# Side-chain swaps in a nanobody against L-rhamnose mutarotase

A helix-borne tryptophan was the landmark of this site on L-rhamnose mutarotase from Pseudomonadota, offering its broad ring to the loops of a nanobody binder. All structures and binding effects described here came from computation, and none was measured in an experiment.

Target sequence: MTRRFCFALDLHDDADLIARYKAWHAPGQVPGPIIRSIREADIQSMEIWQAHDRMFMIMEVGDAFAPDAKAAADAASEDVQAWERLMWEFQKPLPKARPGEKWVAMTRIFTLEEQP

Starting nanobody: EVQLVESGGGVVQPGGSLRLSCAASGFTFSDDVMYWYRQAAGIERELIASIDLGGYTSYVDSVKGRFTISRDNSENTMYLQMNSLRAEDTGLYYCAKPEGLSAFNFNIDKYFKYWGQGTLVTVSS

Predicted starting complex, target first:
Amino acid sequence: MTRRFCFALDLHDDADLIARYKAWHAPGQVPGPIIRSIREADIQSMEIWQAHDRMFMIMEVGDAFAPDAKAAADAASEDVQAWERLMWEFQKPLPKARPGEKWVAMTRIFTLEEQP
Amino acid sequence: EVQLVESGGGVVQPGGSLRLSCAASGFTFSDDVMYWYRQAAGIERELIASIDLGGYTSYVDSVKGRFTISRDNSENTMYLQMNSLRAEDTGLYYCAKPEGLSAFNFNIDKYFKYWGQGTLVTVSS
């Protein structure tokens, strides 16, 4: 059984920063420990989509996924801390985000399956 | 041992200014996002501003345009410049940080581990 989560986040609107962010996410460029941490959290798929300086992330997670547990594991991992410090160079909060809030959870407002 | 120590609070007239400082030790200050909170009597702490590793700042609407957060990584110190102070700004002001960074801190208030003692700001006519 899988659950879907969708998030929004912006990038600083600087062409060089955006290009570097995309390069870090190219196949094989994300450090192995980061990929392993994601898989160990029972995140079964994850995609990041980008248009200009706006991003969308979609995840499908298994029954064992727990955001609080993932956040705690991240805080305890030097590899994740280094990766997150790097990510903060590129990422810009949404205009309506609370201070320091990054990926903002989105609400599904339409699904075809629920239509007559 | 992580320590955060606020200073610079005091009594000021409405429309006045104060500059708060947060001296930090026990961690690599330049590697962290730092936050200001405030707490009025009988109310829960309110997150009001943040400053990230690269100096990007963010504010809640109630202080935007009046407060400016800044950092000096060589002094391991964060500042809050408060201008155009109002009676409703009265309260204890805290600096804070979470235990660590995570993309999965979806409810940021929940993950703050380290707090200063607070410095009192009183805005009274």

Residues are numbered sequentially along each chain, not by an antibody scheme. In the starting model, all three binding loops (CDR1, CDR2 and CDR3) met that tryptophan, target Trp88. CDR3 also reached a hydrophobic patch around target Phe7, Ile43 and Met59, while CDR2 and the framework covered target Pro99. Each variant was made from and compared with the baseline, the best design up to that point.

## 1. G100I and S102Y

Predicted affinity fell sharply with the CDR3 swaps G100I and S102Y. Binder Gly100 had grazed target Ala75 and Gln81, while Ser102 had rested against target Ala71 and hydrogen-bonded to Asp74. The variant could not be placed reliably. Crowding by the larger side chains was plausible, but neither could be blamed alone.

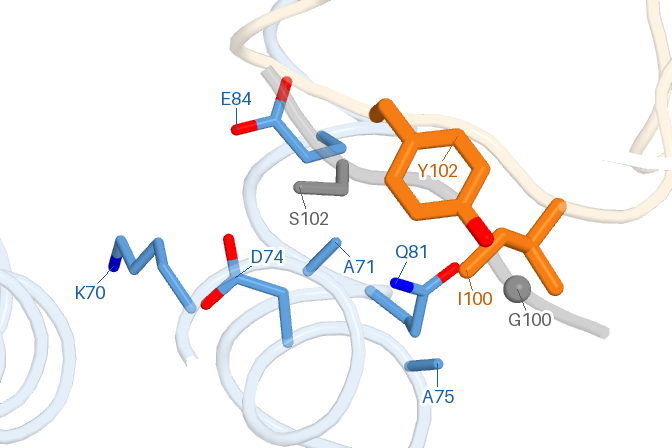
G100I and S102Y near target Ala71, Asp74, Ala75 and Gln81, with old side chains gray, new ones orange and target residues blue. Throughout, dashed lines are the polar contacts of just the one model drawn; only those that persist from model to model count as bonds in the text.

## 2. F106W

F106W in CDR3 was predicted to be tolerated. Binder Phe106 had contacted target Phe7 and Pro67, and tryptophan kept both while reaching Phe5, Met59 and Phe65. The patch apparently had room for a larger ring, but wider coverage brought no clear benefit, so phenylalanine stayed.

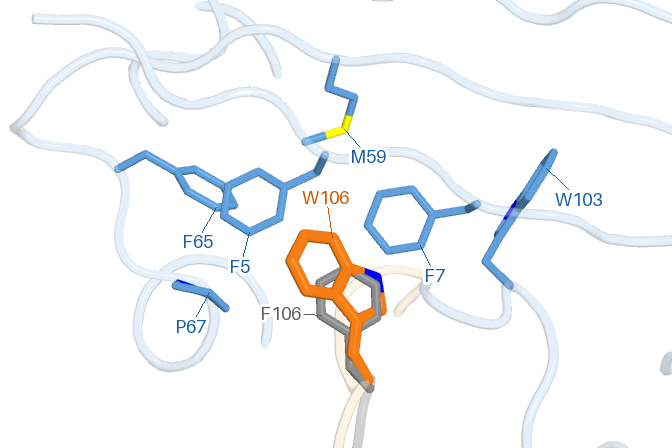
F106W beside target Phe5, Phe7, Met59, Phe65 and Pro67.

## 3. D31Q and D52T

With D31Q in CDR1 and D52T in CDR2, predicted affinity rose. Binder Gln31 still lay against target Arg85, without aspartate's salt bridge, and Thr52 retained the contact with target Trp88. Binder Asp109 also lost its salt bridge to target Arg98. Neutral threonine may have suited an aromatic neighbour better than a carboxylate, which is costly to shield from water, although the swaps were not separated. Both entered the baseline.

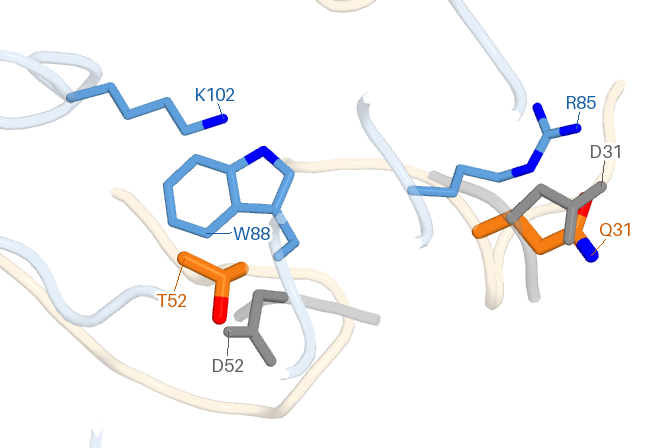
D31Q and D52T with target Arg85, Trp88 and Lys102.

## 4. E99Y and Y111W

The CDR3 pair E99Y and Y111W left predicted affinity about level. Binder Tyr99 only brushed target Ala75, against which glutamate had rested. Binder Trp111 gave up tyrosine's hydrogen bonds to target Asp68 and spread over Ala71, Ala72 and Ala75, while binder Lys110 lost its salt bridge to Asp68. New nonpolar contact may have offset the polar losses. Neither swap was kept.

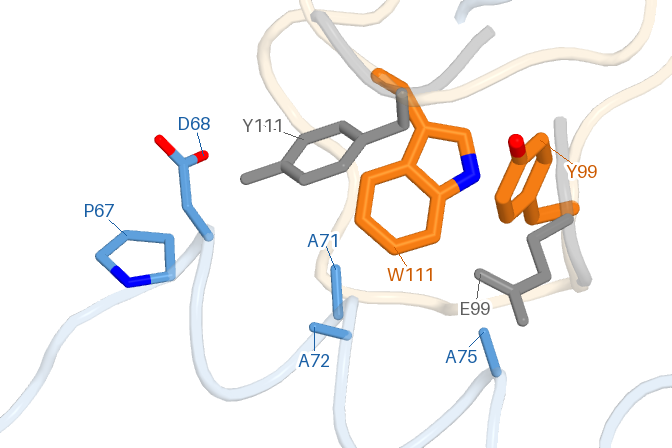
E99Y and Y111W near target Asp68, Ala71, Ala72 and Ala75.

## 5. Q31D and N107D

Combining Q31D in CDR1 with N107D in CDR3 scarcely changed predicted affinity. Binder Asp31 recovered the salt bridge to target Arg85, and neither residue at position 107 held a lasting target contact. The bridge thus seemed to be worth little, unless N107D masked a benefit. The baseline stood.

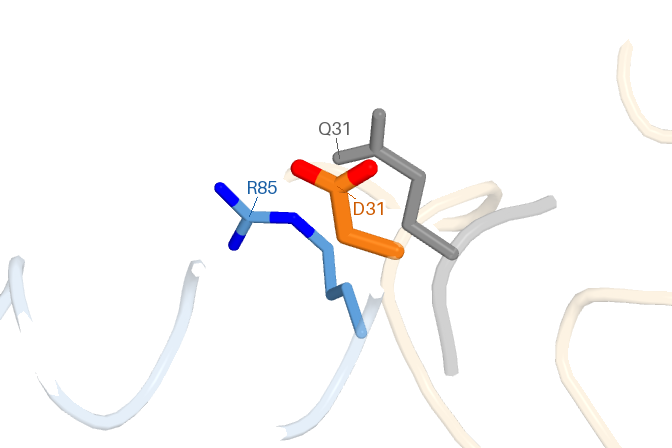
Q31D beside target Arg85.

## 6. F106L

The CDR3 swap F106L was predicted to be damaging. Leucine still touched target Pro67 but no longer reached Phe7. Hydrophobicity alone seemed insufficient here, probably because the smaller side chain could not replace the contact between aromatic rings.

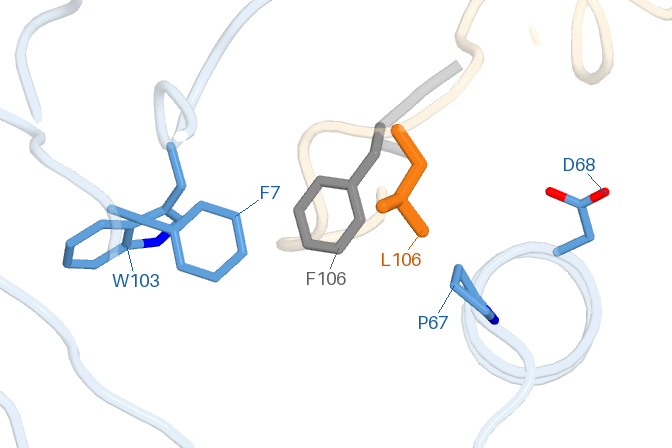
F106L with target Phe7 and Pro67.

## 7. S58F and F104W

S58F in CDR2 and F104W in CDR3 together caused a large fall in predicted affinity. Binder Phe58 lost serine's contact with target Pro99 and merely skimmed Ala97. Binder Trp104 kept target Met59 and Lys70 but exchanged Ile43 for Phe7, Met46 and Met57. Although other CDR3 residues gained contacts, binder Ser102 stopped packing against target Ala71 and Asp74. The larger ring may have displaced the loop, but S58F could also have contributed.

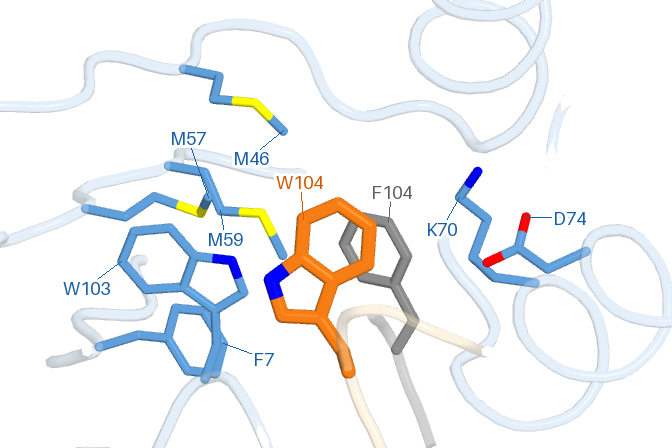
F104W among target Phe7, Met46, Met57, Met59 and Lys70.

## 8. F106I

Predicted affinity fell with F106I in CDR3. Isoleucine held neither target Phe7 nor Pro67. Elsewhere, binder Phe104 lost target Ile43, and binder Val33 lost target Trp88. Alongside the leucine and tryptophan variants, this suggested that position 106 needed the reach and flat face of an aromatic ring.

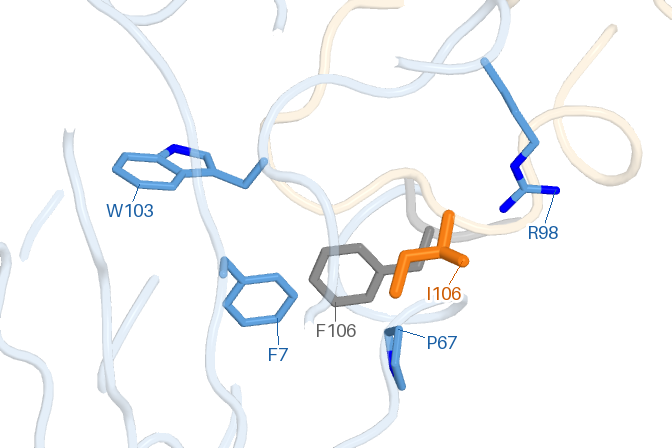
F106I near target Phe7, Pro67, Arg98 and Trp103.

## 9. G100R and L101I

The adjacent CDR3 swaps G100R and L101I were predicted to be severely damaging. Where glycine had made only glancing contact, binder Arg100 engaged target Ala75 and Gln81 and formed a salt bridge with Glu78. Binder Ile101 preserved leucine's contacts. Around target Arg85, however, binder Gln31 and Leu53 dropped away while Asp32 and Glu99 made new polar links. That rearrangement, or the loss of glycine's backbone freedom, may have outweighed the gains, though neither swap was tested alone.

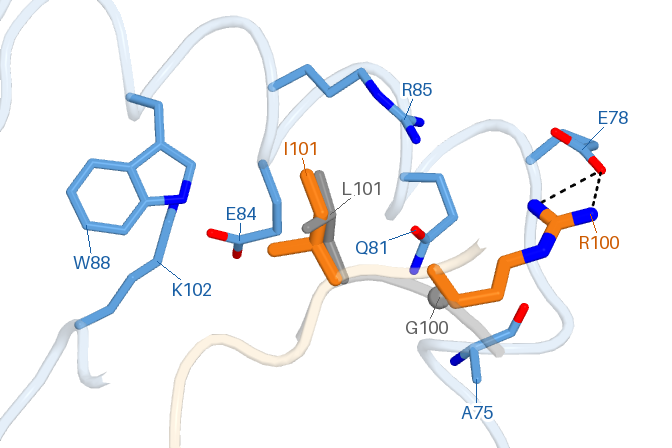
G100R and L101I with target Ala75, Glu78, Gln81, Glu84 and Arg85.

## 10. V33Y

V33Y in CDR1 sent predicted affinity down steeply. Like valine, tyrosine lay against target Trp88, and it added a hydrogen bond to that residue. These contacts did not explain the loss, although the bulky ring may have fitted poorly in a space suited to valine.

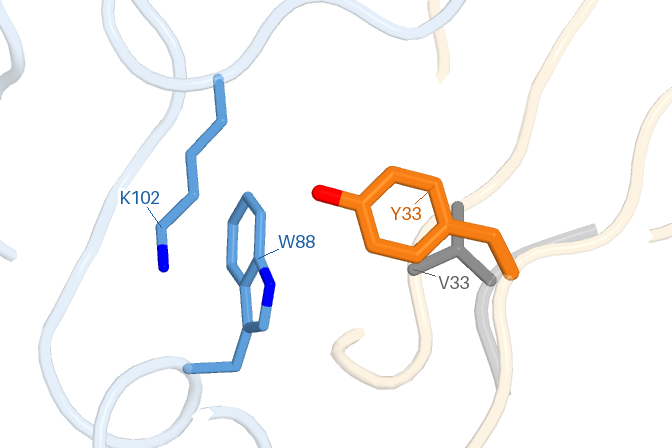
V33Y beside target Trp88 and Lys102.

## 11. L101Y

With L101Y in CDR3, predicted affinity fell. Binder Leu101 had nestled against target Glu84 and Arg85, whose side chains offer nonpolar stems beneath their charged tips. Tyrosine retained Glu84 and the backbone hydrogen bond to target Gln81, but traded Arg85 for Trp88 and Lys102. Binder Glu99 also lost target Ala75. The rigid ring probably matched this helical surface less well.

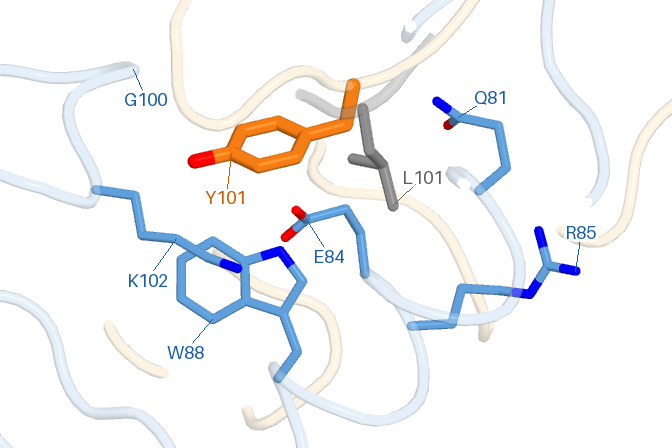
L101Y among target Gln81, Glu84, Arg85, Trp88 and Lys102.

## 12. S58G

S58G in CDR2 was predicted to be tolerated. Removing the serine side chain left only a faint touch on target Pro99, suggesting that this contact contributed little. With no advantage to glycine, the baseline kept serine.

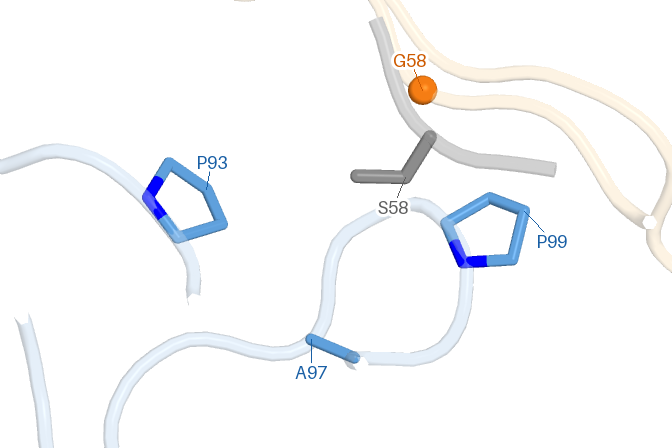
S58G near target Pro93, Ala97 and Pro99.

## 13. Y111L

The CDR3 swap Y111L was predicted to be advantageous. Leucine remained against target Ala71 but gave up tyrosine's packing and hydrogen bonds with Asp68. Binder Asn107 now hydrogen-bonded to that aspartate, and binder Asn105 to the backbone of target Gly100. A smaller side chain may have let the loop settle so that other residues supplied the polar contacts. Leu111 joined the baseline.

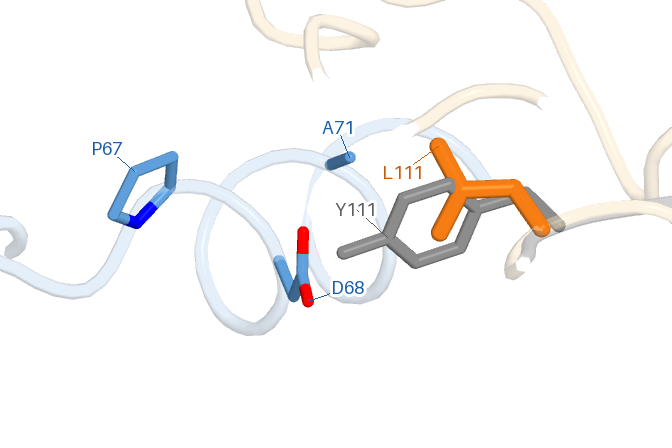
Y111L with target Pro67, Asp68 and Ala71.

## 14. L101H

L101H in CDR3 lowered predicted affinity. The backbone hydrogen bond to target Gln81 survived, but histidine did not pack against Glu84 or Arg85. Binder Glu99 lost target Ala75, and binder Phe104 exchanged target Ile43 and Phe65 for Met57. As with tyrosine, a more polar ring seemed a poor substitute for leucine's aliphatic shape.

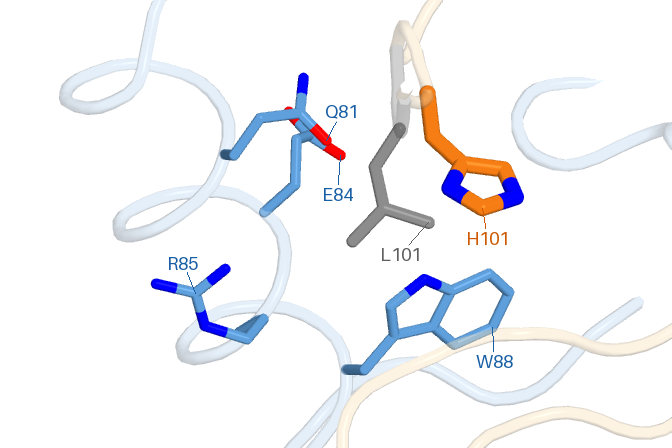
L101H beside target Gln81, Glu84, Arg85 and Trp88.

## 15. S102L

Predicted affinity held roughly steady with S102L in CDR3. Leucine kept target Ala71 but lost serine's hydrogen bond to Asp74. Binder Ala103 gained a backbone hydrogen bond with target Trp103, while binder Phe104 left target Ile43, Met59 and Phe65 for Phe7. Gains and losses may have cancelled, and serine was retained.

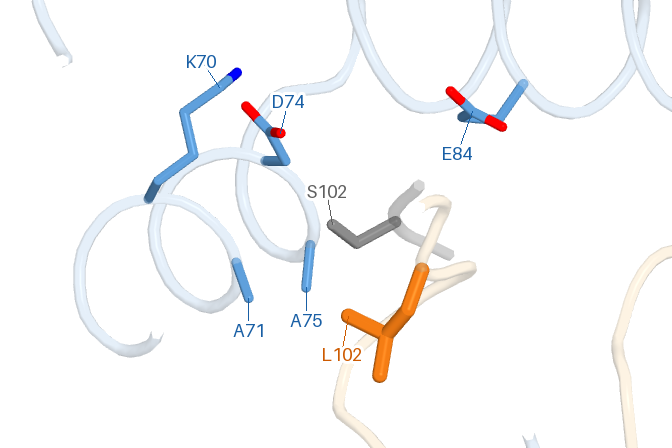
S102L near target Lys70, Ala71 and Asp74.

## 16. F112M

Predicted affinity rose with F112M in CDR3. Neither phenylalanine nor methionine touched the target consistently, so contacts offered no explanation. An indirect effect on the loop's shape was possible. Met112 was carried into the baseline.

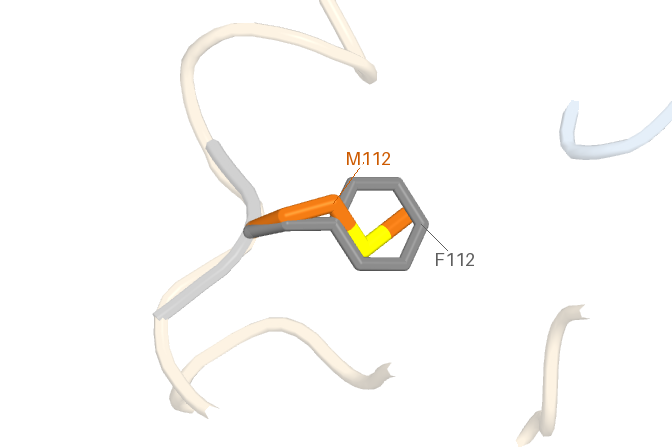
F112M, with no target residue close enough to be drawn.

## 17. S58K

S58K in CDR2 made little difference to predicted affinity. In this baseline, binder Ser58 only grazed target Pro93, Ala97, Arg98 and Pro99. Lysine lay along them and hydrogen-bonded to the backbone of target Leu94 and Pro95. The cost of immobilizing a long, charged side chain may have absorbed the gain, and the swap was not kept.

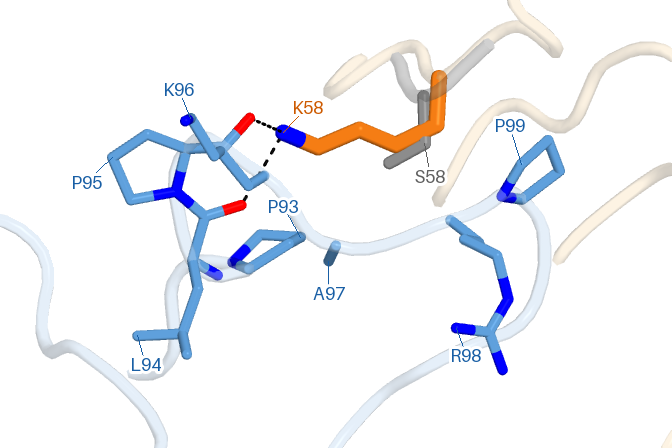
S58K along the target stretch from Pro93 to Pro99.

## The best design and what the target favors

The best design came from variant 16 and carried D31Q, D52T, Y111L and F112M. Its predicted affinity was far above that of the start, and its interface was modelled with confidence.

Final nanobody: EVQLVESGGGVVQPGGSLRLSCAASGFTFSQDVMYWYRQAAGIERELIASITLGGYTSYVDSVKGRFTISRDNSENTMYLQMNSLRAEDTGLYYCAKPEGLSAFNFNIDKLMKYWGQGTLVTVSS

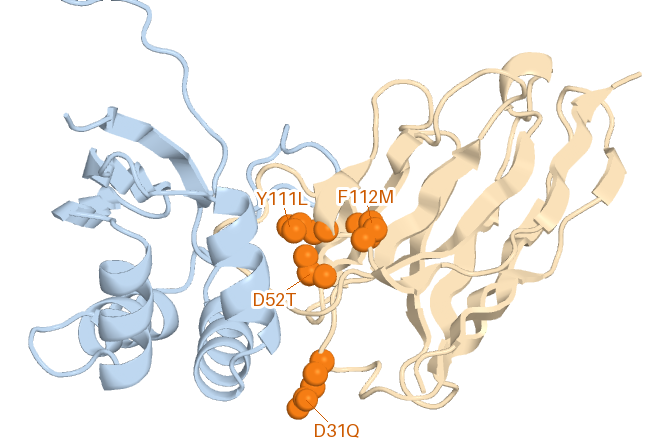
The whole final complex, with the target pale blue, the binder pale orange and side chains that differ from the start as orange spheres.

The predictions favored an interface built around CDR3. Binder position 101 preferred leucine against target Glu84 and Arg85, and position 106 needed an aromatic ring against target Phe7 and Pro67. Binder Phe104, against target Ile43, Met59 and Phe65, and binder Gly100 both looked worth preserving, although they were changed only in paired swaps. Leucine was preferred to tyrosine at binder position 111, with Asn107 and Lys110 engaging target Asp68, and methionine was preferred to phenylalanine at 112.

Near target Arg85 and Trp88, the predictions favored a compact binder Val33 and the neutral pair Gln31 and Thr52. Binder position 58 accepted glycine or lysine, and 102 accepted leucine, without benefit. The swaps to avoid were tyrosine at 33, tyrosine or histidine at 101, and leucine or isoleucine at 106. Across this site, side-chain fit appeared to be a better guide to predicted affinity than an extra hydrogen bond or salt bridge.